Researcher: The surface this antibody Fv covers, on a thioredoxin family protein from Cohnella, takes in an early helix, the loop after it, and neighbouring loops rich in charged residues and glycine.

The target sequence is: MEWEGGDWERLLAELTDGDLLYVYTPLCGTCALARRMLEIAEAMMPELRIRAANLNAMPGLAQRLRIESVPCLSLPDGESGERRSLYRFGSVVELTEAIRPS

The starting antibody is: VH: QVQLQESGPGLVKPSQTLSLTCSFSGFPSRVEYLSFGWIRQPSGKGLEWLAHIKSKRNIHYNPSLKSRLTISKDTSKNQVSLKITSVTAADTAVYFCARIKKLVKIVRSWGQGTLVTVSS VL: DIQMTQSTSSLSASVGDRVTITCRASQSVSDELNWYQQKPGKAVKLLIYWASVLLSGVPSRFSGSGSGTDYTLTISSLQQEDFATYFCQQSNSNPWTFGQGTKLEIK

This is the structural model for those sequences.
């Protein structure tokens, strides 16, 4: 799940559109809760491919992907063929419904 | 090894429907999450994006051609298809199948292209 | 639609030369600008995305720069295998649009 912060710009080009990108910072309390919810969702849906991106290790990532705050889950299937950003992690049930492919 | 292979009619008469198929293979991830598209190049001219698709609910067309285009994806056959209705000589081009990556907004992989000529 | 203009359609150079190919957008594309290489009989290759990020496996002699509306592709020391047509493409706005291409011919 965890993703190295090194050559992240080039690694992004190699990810598939089906990969979910979880963007966080290490000392964010709400990020810790969101991470636990995502771990439960992975257990329920083993086909998920979630990559965790530490924003502190990836300068410029938020600007490139237009991420406004953390925690953020970047999902496929956004409008206009673009990715969709999820900022609210209500319940695991709500989360798994939001993740479900369209 | 990722592969994209176009298949088309070669010659189509004006006013008919042009149908293209792209077979894809060698992808390491689930094909339902992959985005594919079509790009064309008329002889001696620039490239023109036509459409791309991830799923039935995630389809995008070039607005100038939207009324004549239909793109579809068949994950069971590992194919993506394009139809262009009411063709004219202006639709004569090399047609490329493409794999689109939406996270970084690139055309990551291209097929070798197939020539379609619209002629009486 | 955002129009992409490559003002030079053909450019001649020798092996070892530094070559610069330009691309102008009709409005800002905010660094969402890609460069591709097209050779006869071969699949088109992505070289650079986000104006300046070199795709893994592309030789380091290729580089990209620019911002806003004006972008360049540079080949620092031209090699025989670099004979090709190069085109830019913006992905800032739908529809994605391409420059008409610059054919690089080796003297």
């Amino acid at each position: 799940m965890e993703w190295e912060g090194g050559d992240w710009e080039r690694l992004l080009a190699e990810l598939t559109d089906g990969d979910l990108l979880y963007v966080y910072t290490p000392l964010c309390g709400t990020c810790a809760l969101a991470r636990r919810m995502l771990e439960i969702a992975e257990a329920m849906m083993p086909e998920l491919r979630i990559r965790a991106a530490n924003l502190n290790a990836m300068p410029g990532l938020a600007q490139r992907l237009r991420i406004e705050s953390v925690p953020c889950l970047s999902l496929p299937d956004g409008e206009s063929g673009e990715r969709r950003s999820l900022y609210r992690f209500g319940s695991v049930v709500e989360l798994t419904e939001a993740i479900r492919p369209s | 090894q990722v592969q994209l292979q176009e298949s088309g009619p070669g010659l189509v008469k004006p006013s008919q429907t042009l149908s293209l198929t792209c077979s894809f293979s060698g992808f390491p991830s689930r094909v339902e999450y992959l985005s594919f598209g079509w790009i064309r190049q008329p002889s001696g001219k620039g490239l023109e994006w036509l459409a791309h698709i991830k799923s039935k609910r995630n389809i995008h067309y070039n607005p100038s051609l939207k009324s004549r285009l239909t793109i579809s994806k068949d994950t069971s056959k590992n194919q993506v298809s394009l139809k262009i209705t009411s063709v004219t000589a202006a639709d004569t081009a090399v047609y490329f199948c493409a794999r689109i990556k939406k996270l970084v907004k690139i055309v990551r992989s291209w097929g070798q292209g197939t020539l379609v000529t619209v002629s009486s | 639609d955002i129009q992409m203009t490559q003002s030079t359609s053909s450019l001649s150079a020798s092996v070892g030369d530094r070559v610069t190919i330009t691309c102008r957008a009709s409005q800002s594309v905010s660094d969402e600008l890609n460069w591709y290489q097209q050779k006869p009989g071969k699949a088109v290759k992505l070289l650079i995305y986000w104006a300046s990020v070199l795709l893994s496996g592309v030789p380091s002699r290729f580089s990209g720069s620019g911002s806003g509306t004006d972008y360049t592709l540079t080949i620092s020391s031209l090699q025989q295998e670099d004979f090709a047509t190069y085109f830019c493409q913006q992905s800032n706005s739908n529809p994605w649009t391409f420059g008409q291409g610059t054919k690089l011919e080796i003297k």

How should I read the comparisons?

Modeller: Every structure and change in binding here is a computational prediction, not an experimental observation. H: and L: mark the antibody's heavy and light chains, and residues without a prefix belong to the target. Numbering runs sequentially along each chain. Each variant is compared with the template, the best design so far.

Researcher: What does H:p.Lys102Gln do in CDR-H3?

Modeller: It gives a predicted loss. H:Lys102 rests against Asp17 and Gly81, and its backbone hydrogen-bonds to Asp17. The glutamine variant cannot be placed reliably on the target, so the cause is unclear.

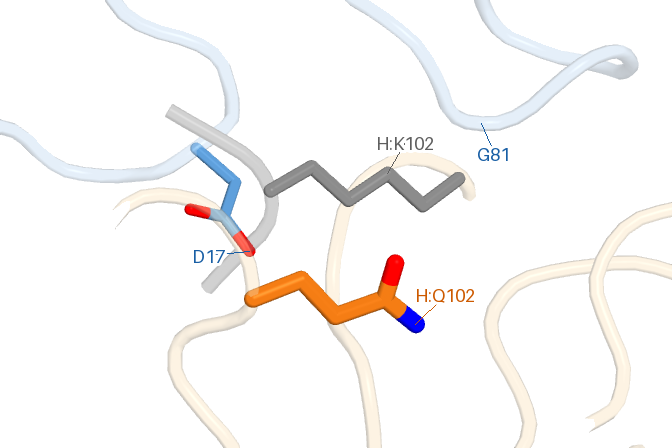
H:p.Lys102Gln beside Asp17 and Gly81, with the old side chain gray, the new one orange and target residues blue. In every panel, a dashed line is a polar contact in that particular model; a bond that most other predictions lack is treated as absent in the text.

Researcher: And H:p.Lys102Val together with its neighbour, H:p.Leu103Tyr?

Modeller: The predicted loss is large. In the template, H:Leu103 nestles among Leu12, Leu15, Leu65 and Arg83, next to the H:Lys102 contact with Asp17. The variant has no dependable pose, and the two substitutions' effects cannot be separated.

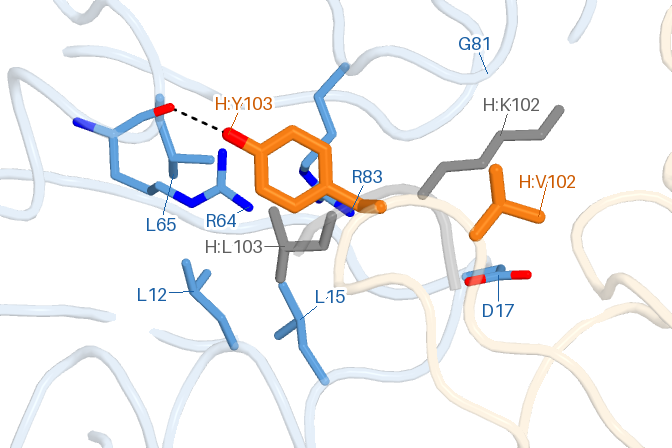
H:p.Lys102Val and H:p.Leu103Tyr among Leu12, Leu15, Asp17, Leu65, Gly81 and Arg83.

Researcher: What about H:p.Lys54Met in CDR-H2?

Modeller: That brings a predicted gain and becomes the template. Lysine lies against Asp77 without forming a salt bridge, whereas methionine meets Gly81. A neutral side chain may be easier to bury here. Some contacts disappear, including H:Arg30 with Glu47 and H:Ser55 with Ser102, so the contacts alone do not explain the gain.

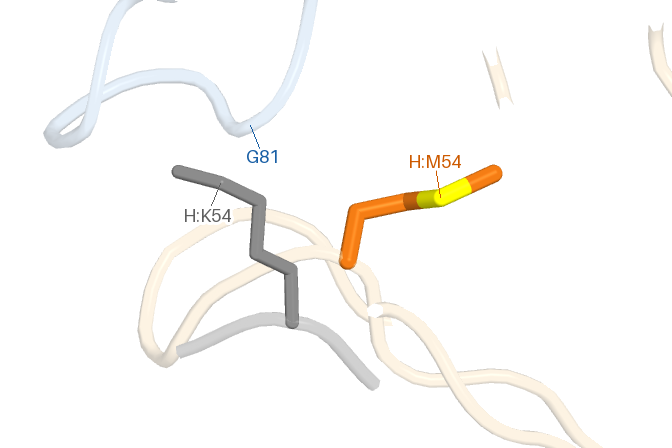
H:p.Lys54Met near Gly81, with the old binder laid onto the new pose.

Researcher: Suppose H:p.Met54Lys restores the lysine, alongside the framework substitution L:p.Tyr49Asp?

Modeller: A large loss is predicted, so methionine stays. L:Tyr49 covers Ala13 and hydrogen-bonds to the Glu9 backbone. Aspartate would remove the ring and put negative charge near a glutamate, but the variant's placement is uncertain, and the returning lysine may share the blame.

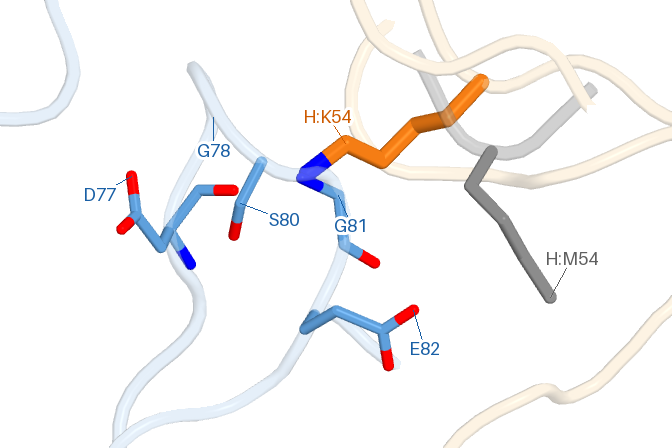
H:p.Met54Lys near Asp77, Gly81 and Glu82, with the variant laid onto the template's pose.

Researcher: How does H:p.Lys102Asn fare?

Modeller: Predicted binding is about the same, and the template stands. Asparagine keeps the packing and backbone hydrogen bond with Asp17, though it lets go of Gly81. Positive charge therefore seems dispensable here. Why glutamine fares worse, on an earlier template, remains unexplained.

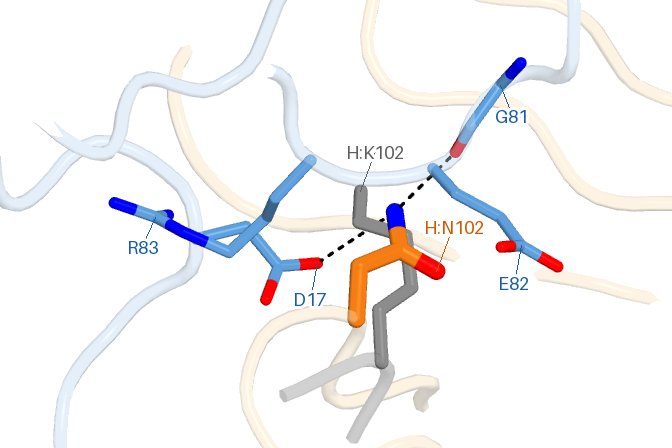
H:p.Lys102Asn with Asp17, Gly81, Glu82 and Arg83.

Researcher: What follows from H:p.Ser55Asp in CDR-H2 plus H:p.Arg108Pro in CDR-H3?

Modeller: Little predicted change, and neither is kept. The H:Ser55 hydrogen bond to the Glu79 backbone goes, as does the H:Arg108 salt bridge with Glu14, and neither replacement holds a steady contact. H:Tyr33 gains a backbone hydrogen bond with Asp17, which may compensate.

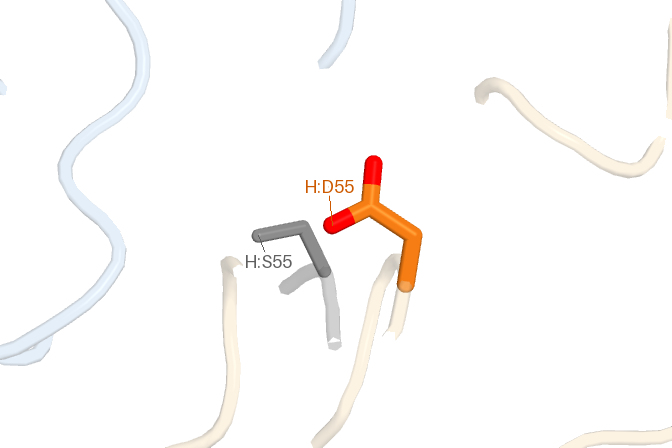
H:p.Ser55Asp, with the old binder laid onto the new pose and no target residue near enough to draw.

Researcher: And H:p.Ser29Leu in CDR-H1?

Modeller: It causes a large predicted loss. The serine has no lasting contact with the target, and the variant has no reliable pose, so contacts offer no explanation. Possibly the bulkier leucine disturbs the shape of its own loop.

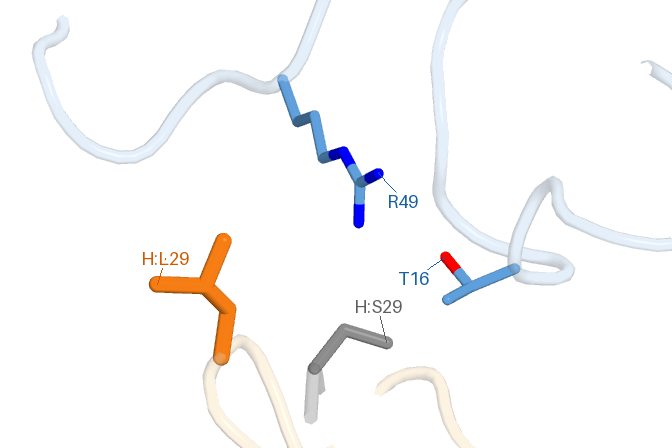
H:p.Ser29Leu near Thr16 and Arg49.

Researcher: What about H:p.Pro28Leu, next door?

Modeller: The prediction is essentially level, so proline remains. It only grazes Thr16, while leucine settles against that residue. Elsewhere, L:Trp50 loses contact with Glu9. Extra packing at this position appears to buy little.

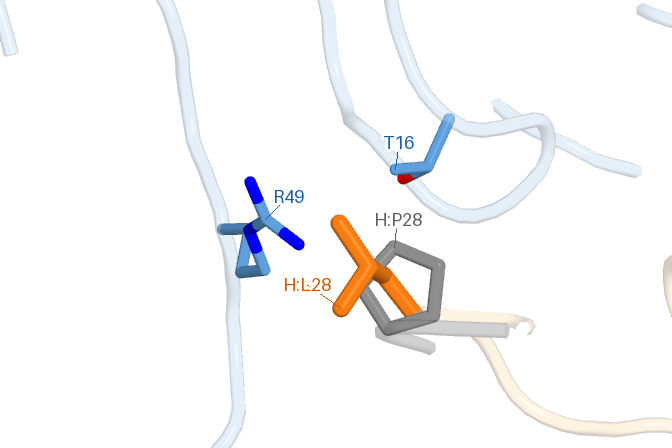
H:p.Pro28Leu near Thr16 and Arg49.

Researcher: Back in CDR-H3, what does H:p.Lys101Asn do?

Modeller: It yields a predicted gain and is carried forward. Lysine hydrogen-bonds to the backbone of Ala13 and Leu15. Asparagine keeps both bonds and adds one to Leu12, while H:Ile106 comes to rest on Ala13. The target's helix ends here, and helix ends typically expose backbone carbonyls, so a short amide may be well placed to cap it.

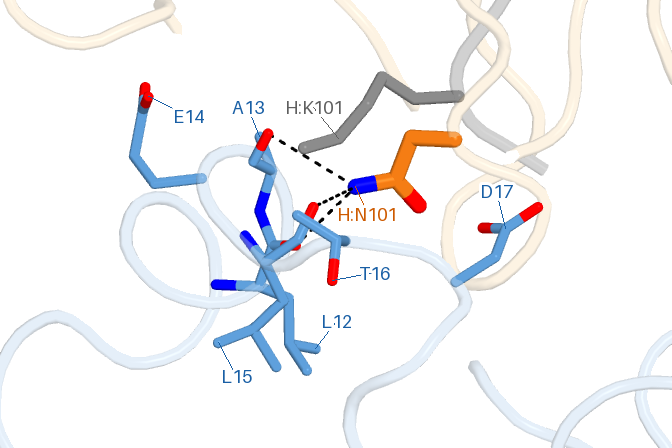
H:p.Lys101Asn beside the target stretch from Leu12 to Asp17.

Researcher: How about H:p.His60Tyr in CDR-H2?

Modeller: Neither gain nor loss is predicted, and histidine is retained. It touches Gly81, whereas tyrosine finds no stable partner. H:Asn58 takes up contact with Gly81, perhaps making good the difference.

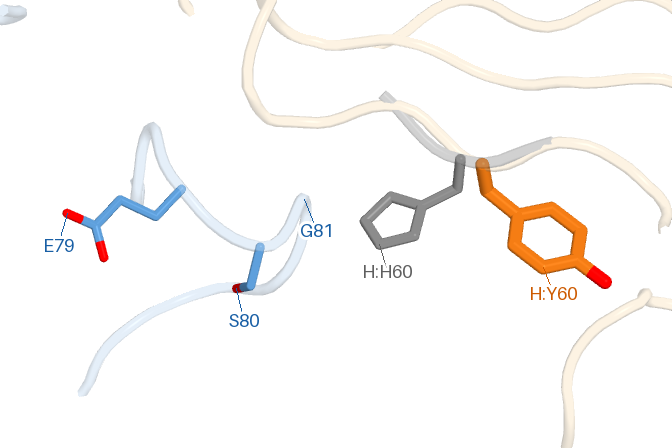
H:p.His60Tyr with Glu79, Ser80 and Gly81.

Researcher: What if H:p.Pro28Gly accompanies H:p.Met54Tyr?

Modeller: Predicted binding hardly moves, so the template is unchanged. Glycine gives up the contact that proline makes with Arg49 in this template. Methionine now lies on Pro76, and tyrosine spreads across Asp17, Pro76 and Pro101. The effects could cancel, or both could be small.

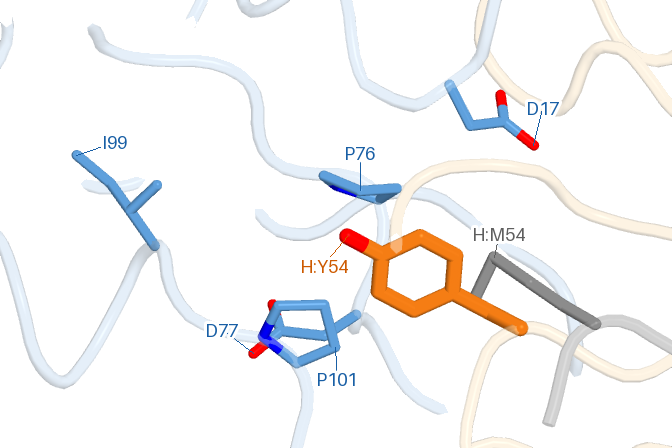
H:p.Met54Tyr among Asp17, Pro76, Asp77, Ile99 and Pro101.

Researcher: And H:p.Asn101Met?

Modeller: The result is a predicted loss. Methionine leans on Ala13 and Leu15, but cannot supply asparagine's hydrogen bonds to the target backbone. Light-chain contacts also shift, with L:Leu54 losing its bond to Arg10. The end of the helix seems to favor a polar partner over nonpolar packing.

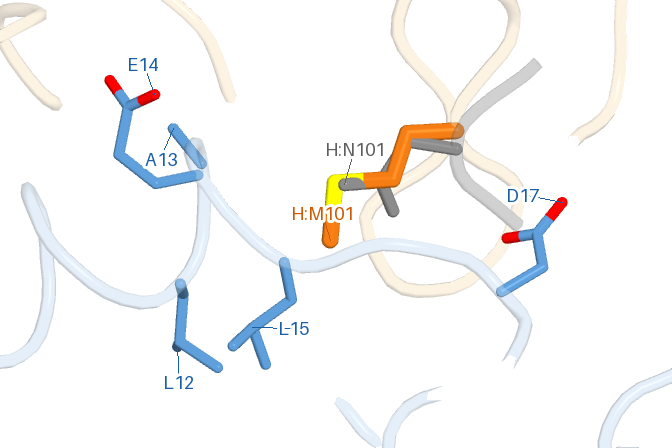
H:p.Asn101Met beside Leu12, Ala13, Glu14, Leu15 and Asp17.

Researcher: What does H:p.Leu103Tyr do by itself?

Modeller: It shows a predicted loss. Leucine fits against Leu12, Leu65 and Arg83. Tyrosine leaves Leu65, reaches Leu15 and Thr16, and hydrogen-bonds to Asp17 and Arg83. Meanwhile Asp17 loses its hydrogen bonds with H:Ser35 and the H:Lys102 backbone, although it gains a salt bridge with that lysine. The larger ring's new contacts may come at the cost of a better arrangement around Asp17.

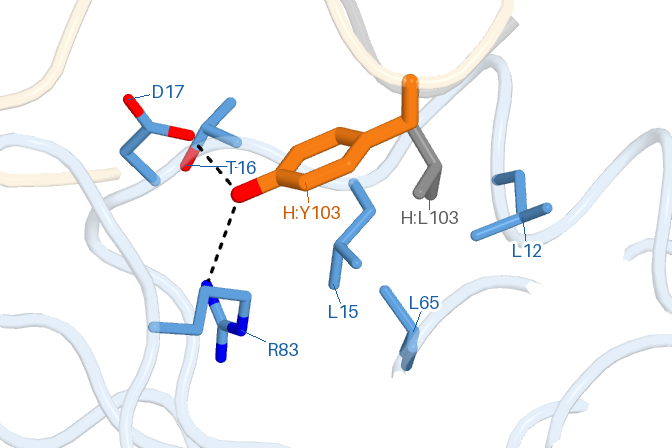
H:p.Leu103Tyr among Leu12, Leu15, Asp17, Leu65 and Arg83, with the old binder laid onto the new pose.

Researcher: And H:p.Leu103Ser, paired with H:p.Arg57His in CDR-H2?

Modeller: Together they give a large predicted loss. Serine gives up leucine's hydrophobic packing and merely brushes Asp17 and Arg83, while H:Asn101 loses its bond to Leu12. The other position is marginal either way, with arginine skimming Gly78 and histidine Glu79. That suggests the missing leucine matters more, though this variant does not isolate it.

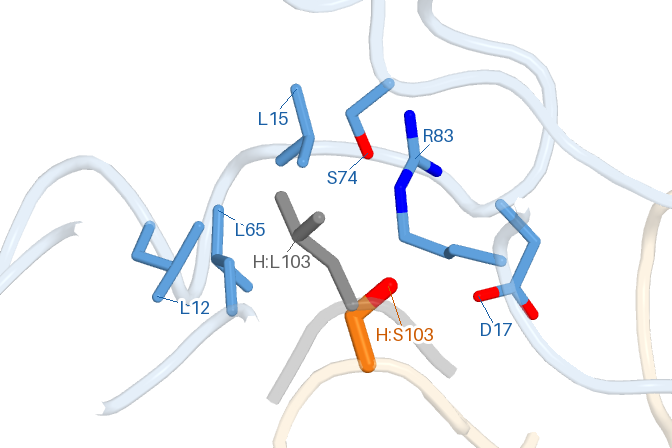
H:p.Leu103Ser among Leu12, Leu15, Asp17, Leu65 and Arg83.

Researcher: What happens with H:p.Ser35Gly in CDR-H1 and L:p.Tyr49Arg?

Modeller: A loss is predicted. Glycine lacks the hydroxyl that bonds to Asp17, although H:His52 picks up a bond there. Arginine makes only glancing contact with Glu9 and Leu12, whereas tyrosine covers Glu9 and Ala13 and bonds to the backbone of Glu9 and Arg10. H:Asn101 also loses its bonds to Leu12 and Ala13. Either substitution could be responsible.

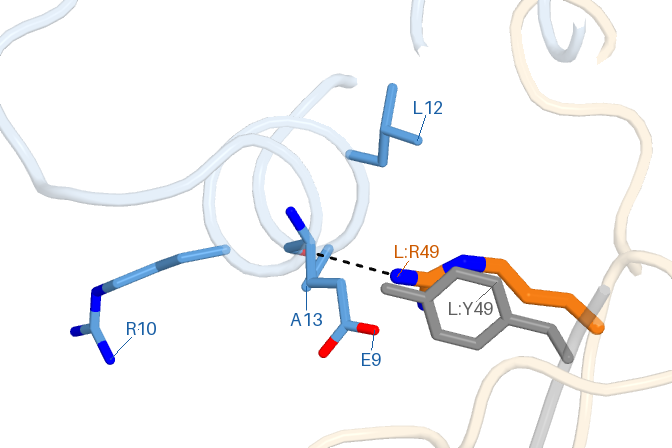
L:p.Tyr49Arg beside Glu9, Arg10, Leu12 and Ala13.

Researcher: How about H:p.Leu103His with L:p.Trp50Asp in CDR-L2?

Modeller: That pair suffers a large predicted loss. In the template, L:Trp50 spans Trp8, Glu9, Leu12 and Arg64, and H:Leu103 also meets Leu12. Making both more polar plausibly strips the cover from a hydrophobic patch, but there is no trustworthy pose to check this against.

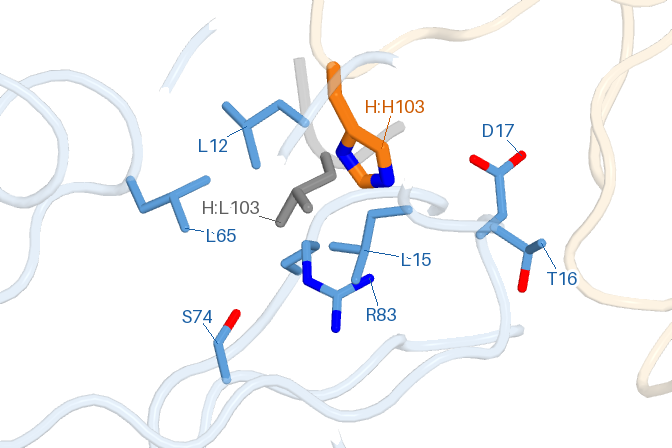
H:p.Leu103His among Leu12, Leu15, Asp17, Leu65 and Arg83.

Researcher: What about H:p.Tyr33His in CDR-H1 with H:p.Met54Tyr?

Modeller: This gives a predicted gain, and both enter the template. H:Tyr33 lies on Gly18 and Pro76, whereas histidine meets Gly18 and Arg49 and makes backbone-to-backbone hydrogen bonds with Asp17 and Gly18. H:Tyr54 keeps methionine's Pro76 contact and adds Asp17 and Gly18. Nearby, H:His52 and H:Asn58 gain bonds to the target backbone. The smaller histidine may make room for the new tyrosine, but neither can be credited alone.

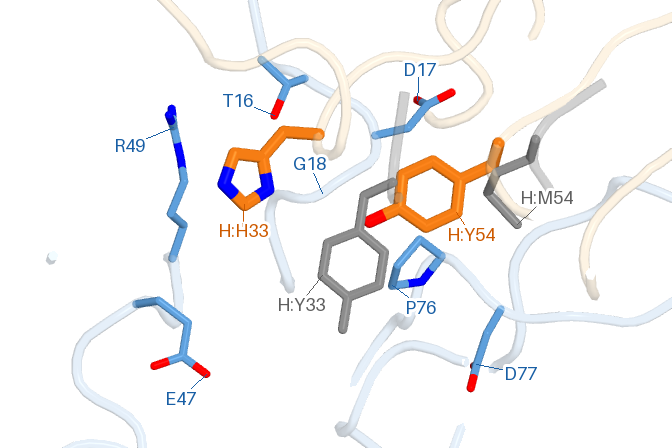
H:p.Tyr33His and H:p.Met54Tyr with Asp17, Gly18, Arg49 and Pro76.

Researcher: And H:p.Tyr54Arg?

Modeller: It produces a predicted loss, so tyrosine stays. Arginine forms a salt bridge with Asp77 and bonds to its backbone, but abandons Asp17, Gly18 and Pro76. The bonds from H:His52 to Gly81 and H:Asn58 to Pro76 also go. As with lysine, a positive side chain near Asp77 seems worth less than neutral packing.

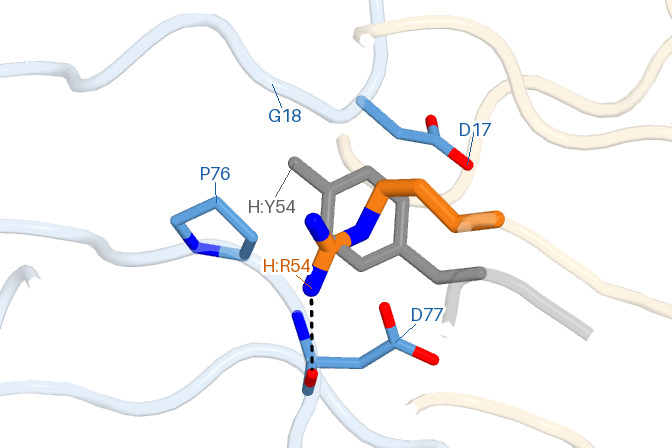
H:p.Tyr54Arg with Asp17, Gly18, Pro76 and Asp77.

Researcher: Which design comes out best overall?

Modeller: The one carrying H:p.Tyr33His, H:p.Lys54Tyr and H:p.Lys101Asn relative to the start, over which it shows a large predicted gain. Its modelled interface is confident.

Its sequence is: VH: QVQLQESGPGLVKPSQTLSLTCSFSGFPSRVEHLSFGWIRQPSGKGLEWLAHIYSKRNIHYNPSLKSRLTISKDTSKNQVSLKITSVTAADTAVYFCARINKLVKIVRSWGQGTLVTVSS VL: DIQMTQSTSSLSASVGDRVTITCRASQSVSDELNWYQQKPGKAVKLLIYWASVLLSGVPSRFSGSGSGTDYTLTISSLQQEDFATYFCQQSNSNPWTFGQGTKLEIK

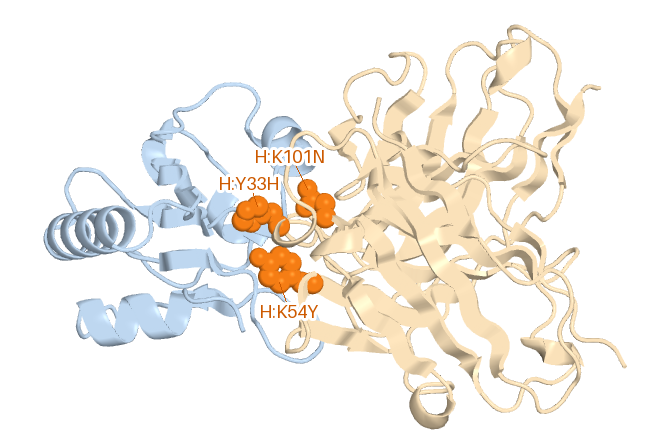
The whole final complex, with the target pale blue, the binder pale orange and side chains that differ from the start as orange spheres.

Researcher: So what does this target want from a binder?

Modeller: The predictions favor a short polar side chain, H:Asn101, bonding to the backbone where the helix ends. Beside it they favor a medium-sized hydrophobic one, H:Leu103, against the target's leucines and Arg83. Around Asp17, Gly18 and Pro76 they prefer H:His33 paired with the neutral ring of H:Tyr54, while H:Ser35 and the H:Lys102 backbone hold Asp17. The aromatic L:Tyr49 and L:Trp50 appear worth keeping over the helix, though that evidence comes only from paired substitutions.

They disfavor positive charge in place of H:Tyr54, methionine for H:Asn101, and tyrosine or probably smaller polar residues for H:Leu103. H:Lys102 tolerates asparagine but not glutamine, and leucine at H:Ser29 is best avoided. An added salt bridge or hydrogen bond does not ensure a predicted gain when it displaces existing packing and backbone contacts.